The binder covers a mostly helical surface of an HTH araC/xylS-type domain-containing protein from Mycolicibacterium, where hydrophobic and charged side chains lie beside a short loop. The binder is a 124-residue nanobody that makes most of its contacts through its third binding loop, CDR3. All structures and binding outcomes here are computed, and none has been measured.

Target sequence: MNSLLHLQPSNYHGDFVRPSERATLRVVRDAIEYIDAHLAEPLTMKTIANNIHMSIRSIQQGFRTQLGVTPIAYVRERRLVRVHDELADALPSDGAKVTAIATRWGFAHLGSFAAEYRKRWGESPSETLRR

Starting binder sequence: QVQLVESGGGLVQAGGSLKVSCAASGRIKFTNVMAWFRQAPGKEREFVSGITDDENTEYADSVKGRFTISRDNTKNTVSLQMDSLKPEDTAVYYCAASHVPARTWSIVQLYEYWGQGTQVTVSS

The predicted pose of the binder on its target:
């Protein structure tokens, strides 16, 4: 429920938010920046939390309230985007391979990757590469 | 390769109207959120308006009632109709897009794709 939103002054140009909301936004911003910079590396809640100096609980809560997804679901989505963009940008002369690109972006189980990719993009990774 | 290209910026007198548009190019199938941000000299980039692929919209309080965002999923474009313009609306307007749904649209780091910006200048 958004009862707290009715209690704060409206028309905040991002200048004035409650202190707890500002802290939550900072946690999420720091986590997103860290995740996006390290997508090709192992990422766990522990590595994320340790590297941005925040608790796992605060990161999970921030992602739920600000993004509506879990941090690990965010990581998976961003990796799918990176694979898709790399496949779409590949030139025939590059000799690009789906397995190499998926592995580079952290997908260990290629069968489940291919299924997840198809659900997200409506085509297989090979179809993206070939187009 | 996803590229966002803004157009439609320019100089307009206060009280006037202007429409800026953003076209996504490349092989992108869709984005969950497309948004406009703006940045005046010496200030931080701020959220102006956003729209989802199912056309839920959000506006910064400073532009509500004056600006209207719309999206054409067939052409993969988003437009911002800006009416009743004020000198404080002067800024570079940036189009941005994200594949991740969000409840808070002002998080700049959420947006993976950005245009180069188009200048909007509102003279008094």
């Amino acid at each position: 429920m958004n009862s707290l939103l009715h209690l704060q002054p409206s028309n905040y140009h991002g200048d004035f938010v409650r202190p707890s909301e500002r802290a939550t936004l900072r946690v999420v911003r720091d986590a997103i920046e860290y995740i996006d910079a390290h997508l090709a590396e192992p990422l766990t809640m522990k590595t994320i939390a340790n590297n941005i100096h925040m608790s796992i609980r605060s990161i999970q809560q921030g992602f739920r309230t600000q993004l509506g997804v879990t941090p690990i679901a965010y990581v998976r989505e961003r990796r799918l985007v990176r694979v898709h963009d790399e496949l779409a940008d590949a030139l025939p002369s590059d000799g690009a391979k789906v397995t190499a690109i998926a592995t580079r972006w952290g997908f260990a189980h290629l069968g489940s990757f291919a299924a997840e990719y198809r659900k997200r993009w409506g085509e297989s990774p090979s179809e993206t590469l070939r187009r | 390769q996803v590229q966002l290209v803004e157009s439609g910026g320019g100089l307009v007198q206060a009280g006037g109207s202007l429409k800026v548009s953003c076209a996504a190019s490349g092989r992108i199938k869709f984005t969950n959120v497309m948004a406009w941000f703006r940045q005046a000299p010496g200030k931080e980039r701020e959220f102006v308006s956003g729209i989802t692929d199912d056309e839920n919209t959000e506006y910064a309080d400073s532009v509500k009632g004056r600006f209207t965002i719309s999206r054409d999923n067939t052409k993969n474009t988003v437009s911002l109709q800006m009416d009743s313009l004020k000198p404080e609306d002067t800024a570079v307007y940036y189009c941005a897009a994200s594949h991740v749904p969000a409840r808070t649209w002002s998080i700049v780091q959420l947006y993976e794709y950005w245009g180069q910006g188009t200048q909007v200048t509102v003279s008094s």

Numbering runs sequentially along each chain, without an antibody scheme. Every substitution is made in the binder, on the best version so far, called the working design.

## Design 1: position 111

Q: Does glycine in place of Tyr111 improve binding, or is it a liability?

A: It's predicted to be a severe liability, and is dropped. This CDR3 tyrosine has no steady target contact, yet without it the binder cannot be placed reliably. Its ring may support the loop, which flexible glycine would loosen.

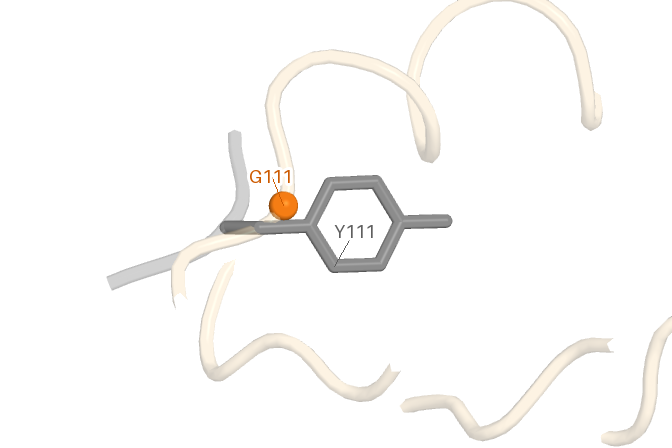
Glycine in place of Tyr111, with old side chains gray, new ones orange and target residues blue, though none is near enough to appear here. In every panel, a dashed line is a polar contact in that particular model; the text goes by what most predictions agree on, which may be fewer bonds.

## Design 2: position 104

Q: Would asparagine in place of Thr104 be expected to raise or lower binding?

A: Raise it, most likely, so this becomes the working design. Asparagine keeps threonine's hydrogen bonds to target Gln66 but leaves Leu25. The binder shifts: its Ala102 and Arg103 backbone engage target Leu67 and its Leu110 meets target Ile32, while its His99 loses a hydrogen bond to target Arg120. Better seating of CDR3 may explain the gain.

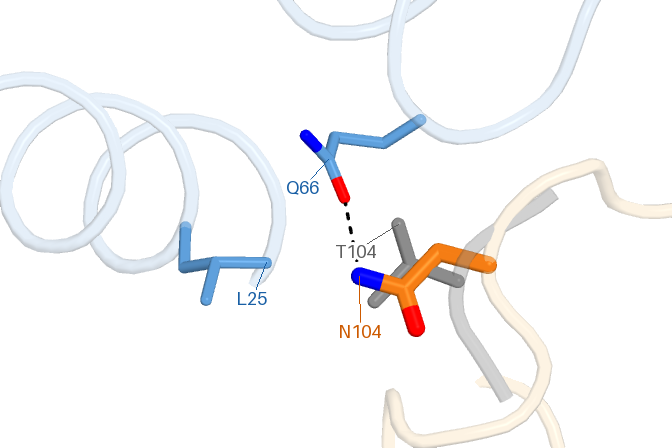
Asparagine in place of Thr104, with target Leu25 and Gln66.

## Design 3: position 102

Q: Would proline in place of Ala102 be worth keeping?

A: Not especially; predicted binding barely changes, and alanine stays. Alanine rests against target Leu67, whereas proline only grazes Gln66 and Leu67. Binder Asn32 and His99 gain hydrogen bonds to target Arg120, perhaps offsetting lost contacts with target Leu67 and Ile32.

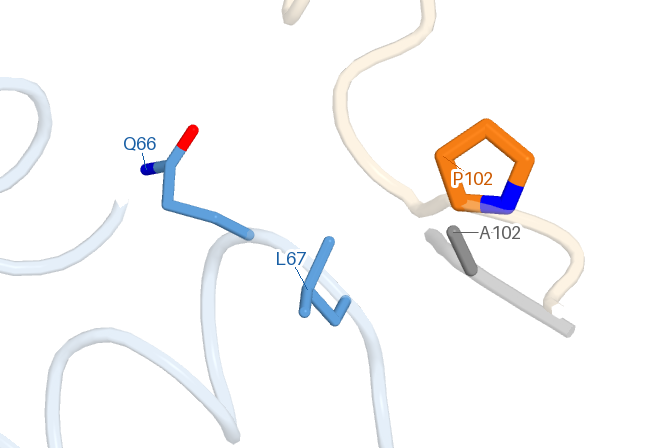
Proline in place of Ala102, with target Gln66 and Leu67.

## Design 4: positions 102 and 105

Q: Do proline in place of Ala102 and phenylalanine in place of Trp105 help or hinder binding?

A: They improve predicted binding, and both carry forward. Proline again only brushes the target, and neither aromatic residue contacts it steadily. As the binder shifts, its His99 bonds to target Arg120 and its Val100 meets target Leu67, but its Asn104 loses hydrogen bonds to target Gln66. Since proline alone is neutral, phenylalanine seems to matter, perhaps by reshaping CDR3 together with it.

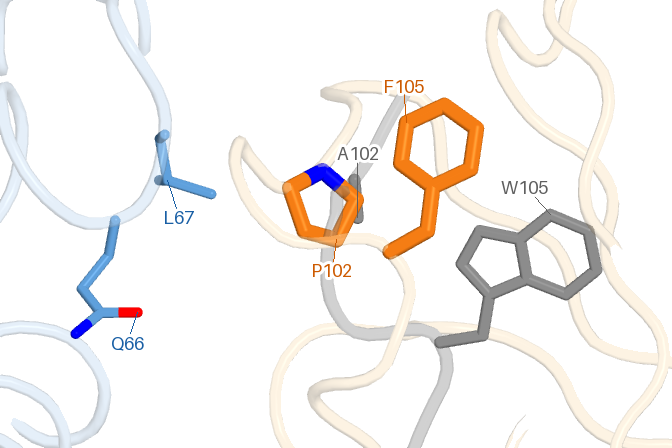
Proline in place of Ala102 and phenylalanine in place of Trp105, with target Gln66 and Leu67.

## Design 5: position 99

Q: Would tyrosine in place of His99 be expected to raise or lower binding?

A: Lower it sharply, most likely, so histidine stays. Histidine touches target Val81 and hydrogen-bonds to Arg120; tyrosine keeps only the Val81 contact. The binder shifts, suggesting that the larger ring fits poorly in this version of CDR3.

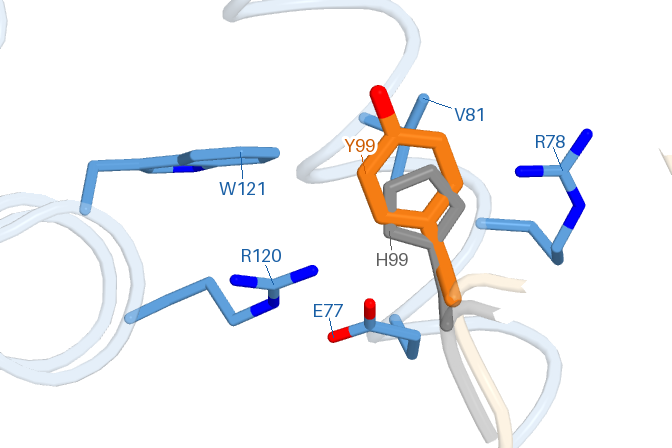
Tyrosine in place of His99, with target Val81, Arg120 and Trp121.

## Design 6: positions 27, 30, 103 and 104

Q: Would lysine in place of Arg27, leucine in place of both Phe30 and Arg103, and valine in place of Asn104 be worth keeping?

A: No, predicted binding declines steeply. In CDR1, Lys27 contacts target Ala88 and Arg131, but Leu30 loses phenylalanine's contacts with target Arg120 and Trp121. In CDR3, Leu103 and Val104 both bond to the backbone of target Gln66, but arginine's hydrogen bond to target Arg64 disappears. These losses may matter, though no single substitution can be blamed.

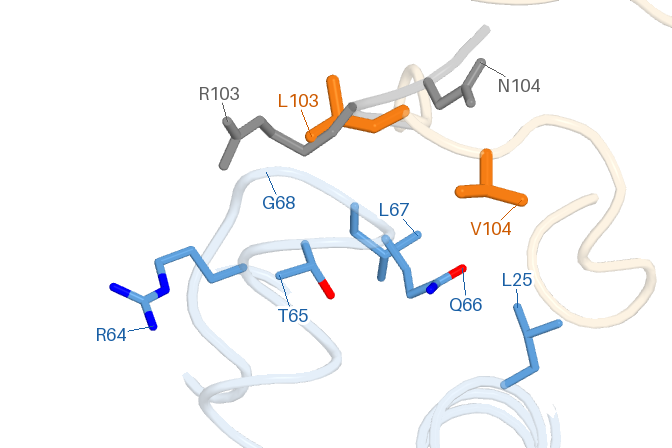
Leucine in place of Arg103 and valine in place of Asn104, with target Arg64, Gln66 and Leu67.

## Design 7: position 112

Q: Does arginine in place of Glu112 improve binding, or is it a liability?

A: It's a large predicted liability, and is dropped. This CDR3 glutamate forms a salt bridge with target Arg78. Oppositely charged arginine instead pairs with target Asp36 and lies against Ile32. The binder shifts and its Val100 leaves target Leu67, so the new pairing may cost it a good fit.

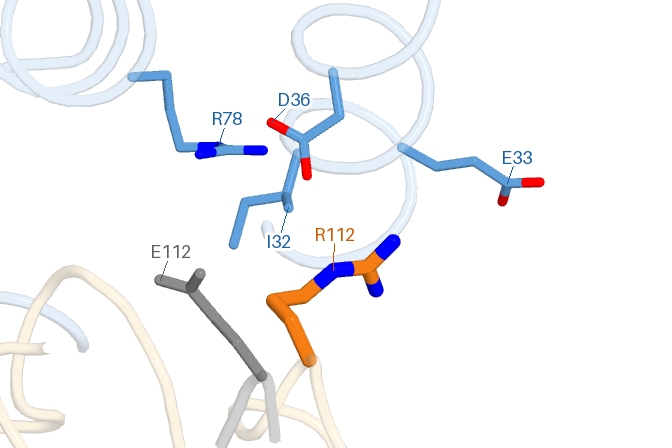
Arginine in place of Glu112, with target Ile32, Asp36 and Arg78.

## Design 8: position 106

Q: Would alanine in place of Ser106 be expected to raise or lower binding?

A: Neither, most likely, and serine stays. Neither residue contacts the target steadily, and a new backbone hydrogen bond from binder Gln109 to target Arg29 brings no evident benefit.

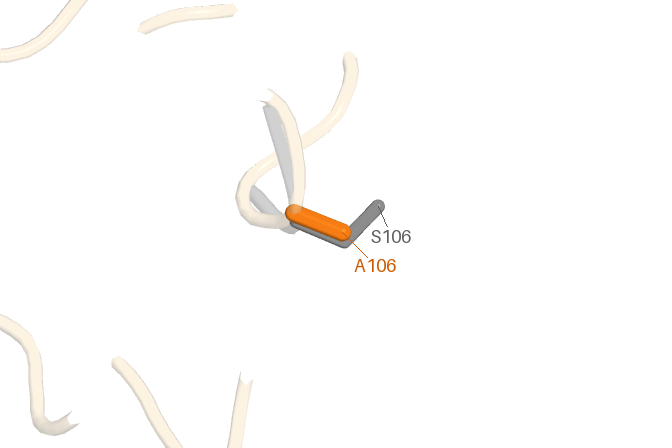
Alanine in place of Ser106, with no target residue close enough to draw.

## Design 9: positions 99 and 108

Q: Would tyrosine in place of His99 and asparagine in place of Val108 be worth keeping?

A: No, modelled binding declines. Tyrosine lies against target Arg78 and Val81 but lacks histidine's bond to Arg120. Binder position 108 has no steady contact before or after. The binder shifts, separating its Leu110 from target Leu67 and bringing its Glu112 near target Asp36, where like charges may repel.

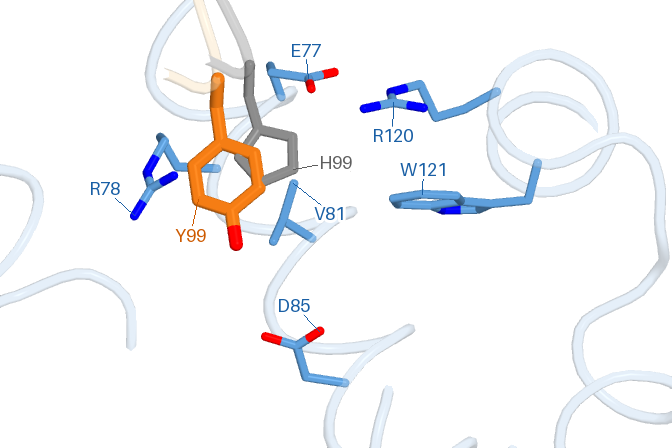
Tyrosine in place of His99, with target Arg78, Val81 and Arg120.

## Design 10: positions 58, 99, 100 and 110

Q: Do glutamine in place of Glu58, tyrosine in place of His99, leucine in place of Val100 and valine in place of Leu110 help or hinder binding?

A: They improve predicted binding, and all join the working design. Tyr99 now lies against target Val81, Arg120 and Trp121, with a backbone hydrogen bond to Arg120. Leu100 keeps target Tyr74 and trades Leu67 for Val69. Val110 gives up target Leu25 and Leu67 for a backbone bond to Arg78. Position 58, in CDR2, still makes no steady contact, while binder Asn104 regains its bonds to target Gln66. The accompanying shift may make room for tyrosine, but the credit belongs to the group.

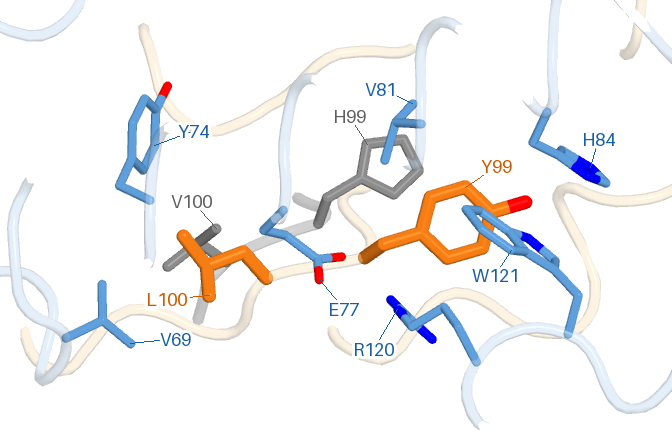
Tyrosine in place of His99 and leucine in place of Val100, with target Val69, Tyr74, Val81, Arg120 and Trp121.

## Design 11: positions 28 and 112

Q: Would threonine in place of Ile28 and arginine in place of Glu112 be expected to raise or lower binding?

A: Lower it, most likely, so neither is kept. Arginine exchanges glutamate's salt bridge to target Arg78 for one to Asp85, near positively charged Arg82. Position 28, in CDR1, has no steady target contact either way.

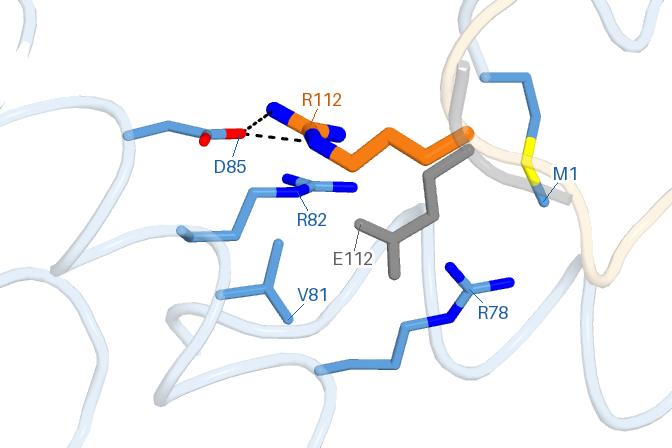
Arginine in place of Glu112, with target Arg78, Arg82 and Asp85.

## Design 12: position 112

Q: Would arginine in place of Glu112 be worth keeping by itself?

A: Not especially; predicted binding barely changes, and glutamate stays. Arginine again pairs with target Asp85 near Arg82, apparently compensating for the lost Arg78 bridge. This implicates Thr28, alone or in combination, in the previous decline, though contacts don't explain why.

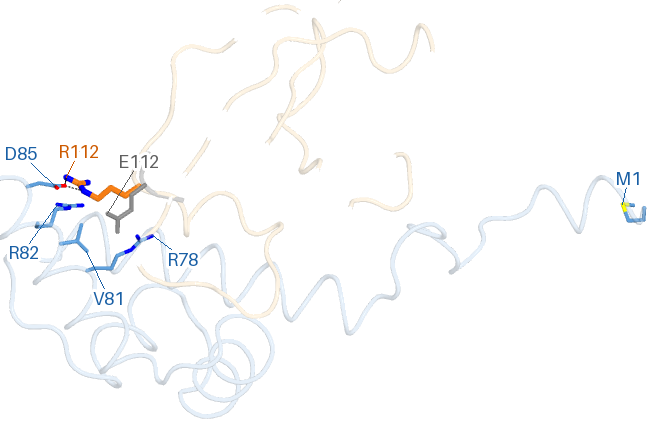
Arginine in place of Glu112, with target Arg78, Val81, Arg82 and Asp85.

## Design 13: positions 27, 99, 103 and 104

Q: Do tyrosine in place of Arg27, aspartate in place of both Tyr99 and Asn104, and alanine in place of Arg103 help or hinder binding?

A: They're predicted to hinder it greatly, and are dropped. No reliable bound arrangement emerges. The original residues touch target His84 and Ala88, the patch around Trp121, and the stretch from Arg64 to Gly68. Removing large side chains while adding negative charge may disrupt several anchors at once.

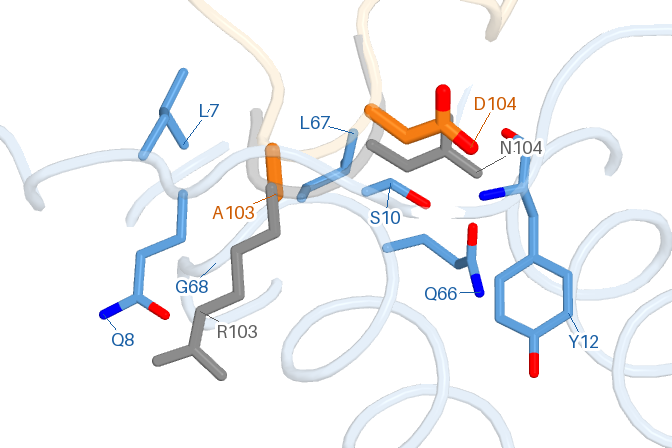
Alanine in place of Arg103 and aspartate in place of Asn104, with target Gln66, Leu67 and Gly68.

## Design 14: position 55

Q: Would leucine in place of Glu55 be expected to raise or lower binding?

A: Neither, most likely, so glutamate stays. This CDR2 position makes no steady target contact, whether charged or hydrophobic.

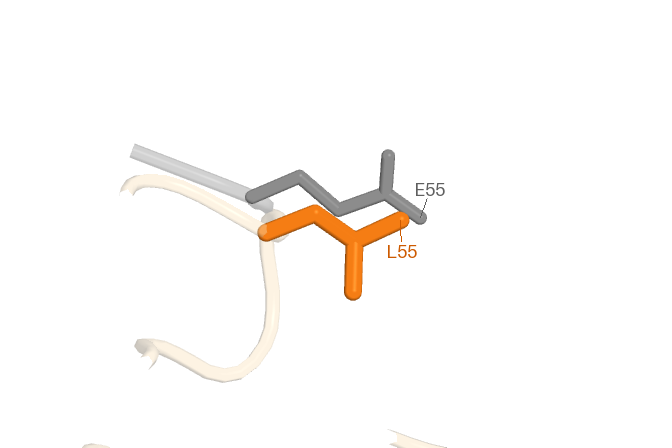
Leucine in place of Glu55, with no target residue close enough to draw.

## Design 15: position 101

Q: Would asparagine in place of Pro101 be worth keeping?

A: Not especially; computed binding hardly moves, and proline stays. Both residues only graze target Leu67. Binder Leu100 trades target Val69 for Glu77, and binder Arg103 loses its bond to target Arg64, apparently at little net cost.

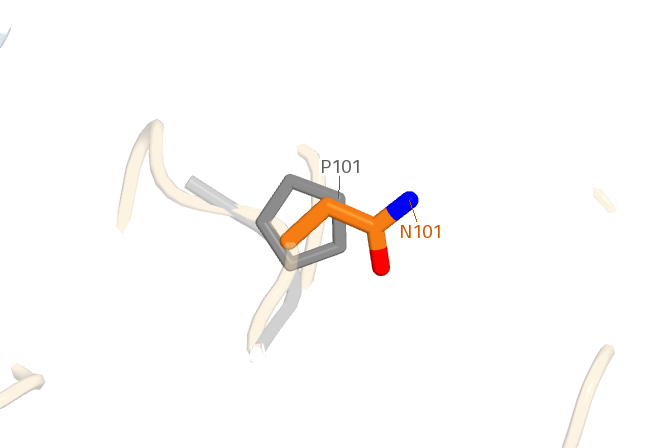
Asparagine in place of Pro101, with no target residue close enough to draw.

## Design 16: position 53

Q: Does serine in place of Asp53 improve binding, or is it a liability?

A: Neither; it's predicted to be neutral, and aspartate stays. Neither side chain at this CDR2 position holds a steady target contact.

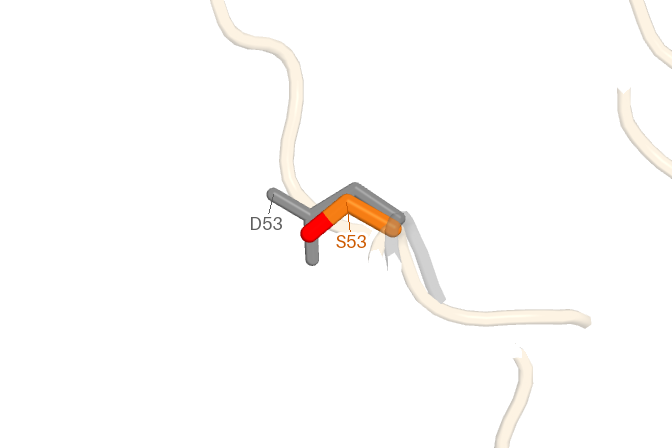
Serine in place of Asp53, with no target residue close enough to draw.

## What this target wants

Design 10 is the best overall, with far better predicted binding than the start. It carries Gln58, Tyr99, Leu100, Pro102, Asn104, Phe105 and Val110.

Final binder sequence: QVQLVESGGGLVQAGGSLKVSCAASGRIKFTNVMAWFRQAPGKEREFVSGITDDENTQYADSVKGRFTISRDNTKNTVSLQMDSLKPEDTAVYYCAASYLPPRNFSIVQVYEYWGQGTQVTVSS

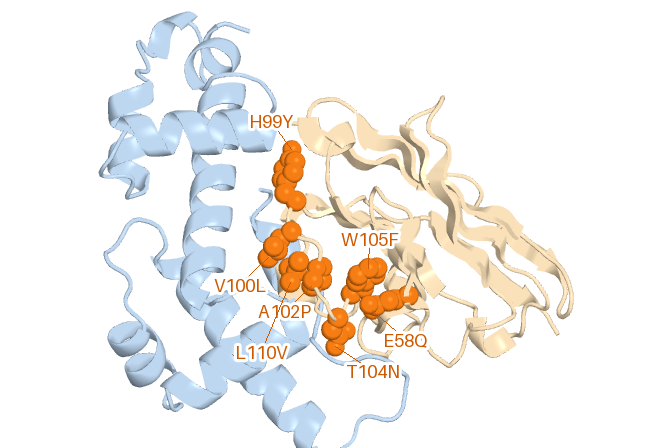
The final complex, with the target pale blue, the binder pale orange and side chains that differ from the start as orange spheres.

The predictions favor an interface carried by CDR3. Long Arg103 and polar Asn104 hold the target around Gln66, partly through their backbones. Hydrophobic Leu100 meets target Val69 and Tyr74, and aromatic Tyr99 covers target Val81, Arg120 and Trp121. That tyrosine is favored only alongside Gln58, Leu100 and Val110; in the earlier setting, histidine does better.

Polar contacts complete the interface: binder Gln109, Glu112 and Tyr113 pair with target Glu33, Arg78 and Asp85, respectively. Arginine at binder position 112 is at best neutral, when it reaches target Asp85.

The predictions argue against glycine at binder position 111, and against changing CDR1 together with Arg103 and Asn104 in the ways tried. Single CDR2 substitutions offer little, but binder residues without steady target contacts, such as Phe105 and Tyr111, can still matter, probably by shaping the loop that binds.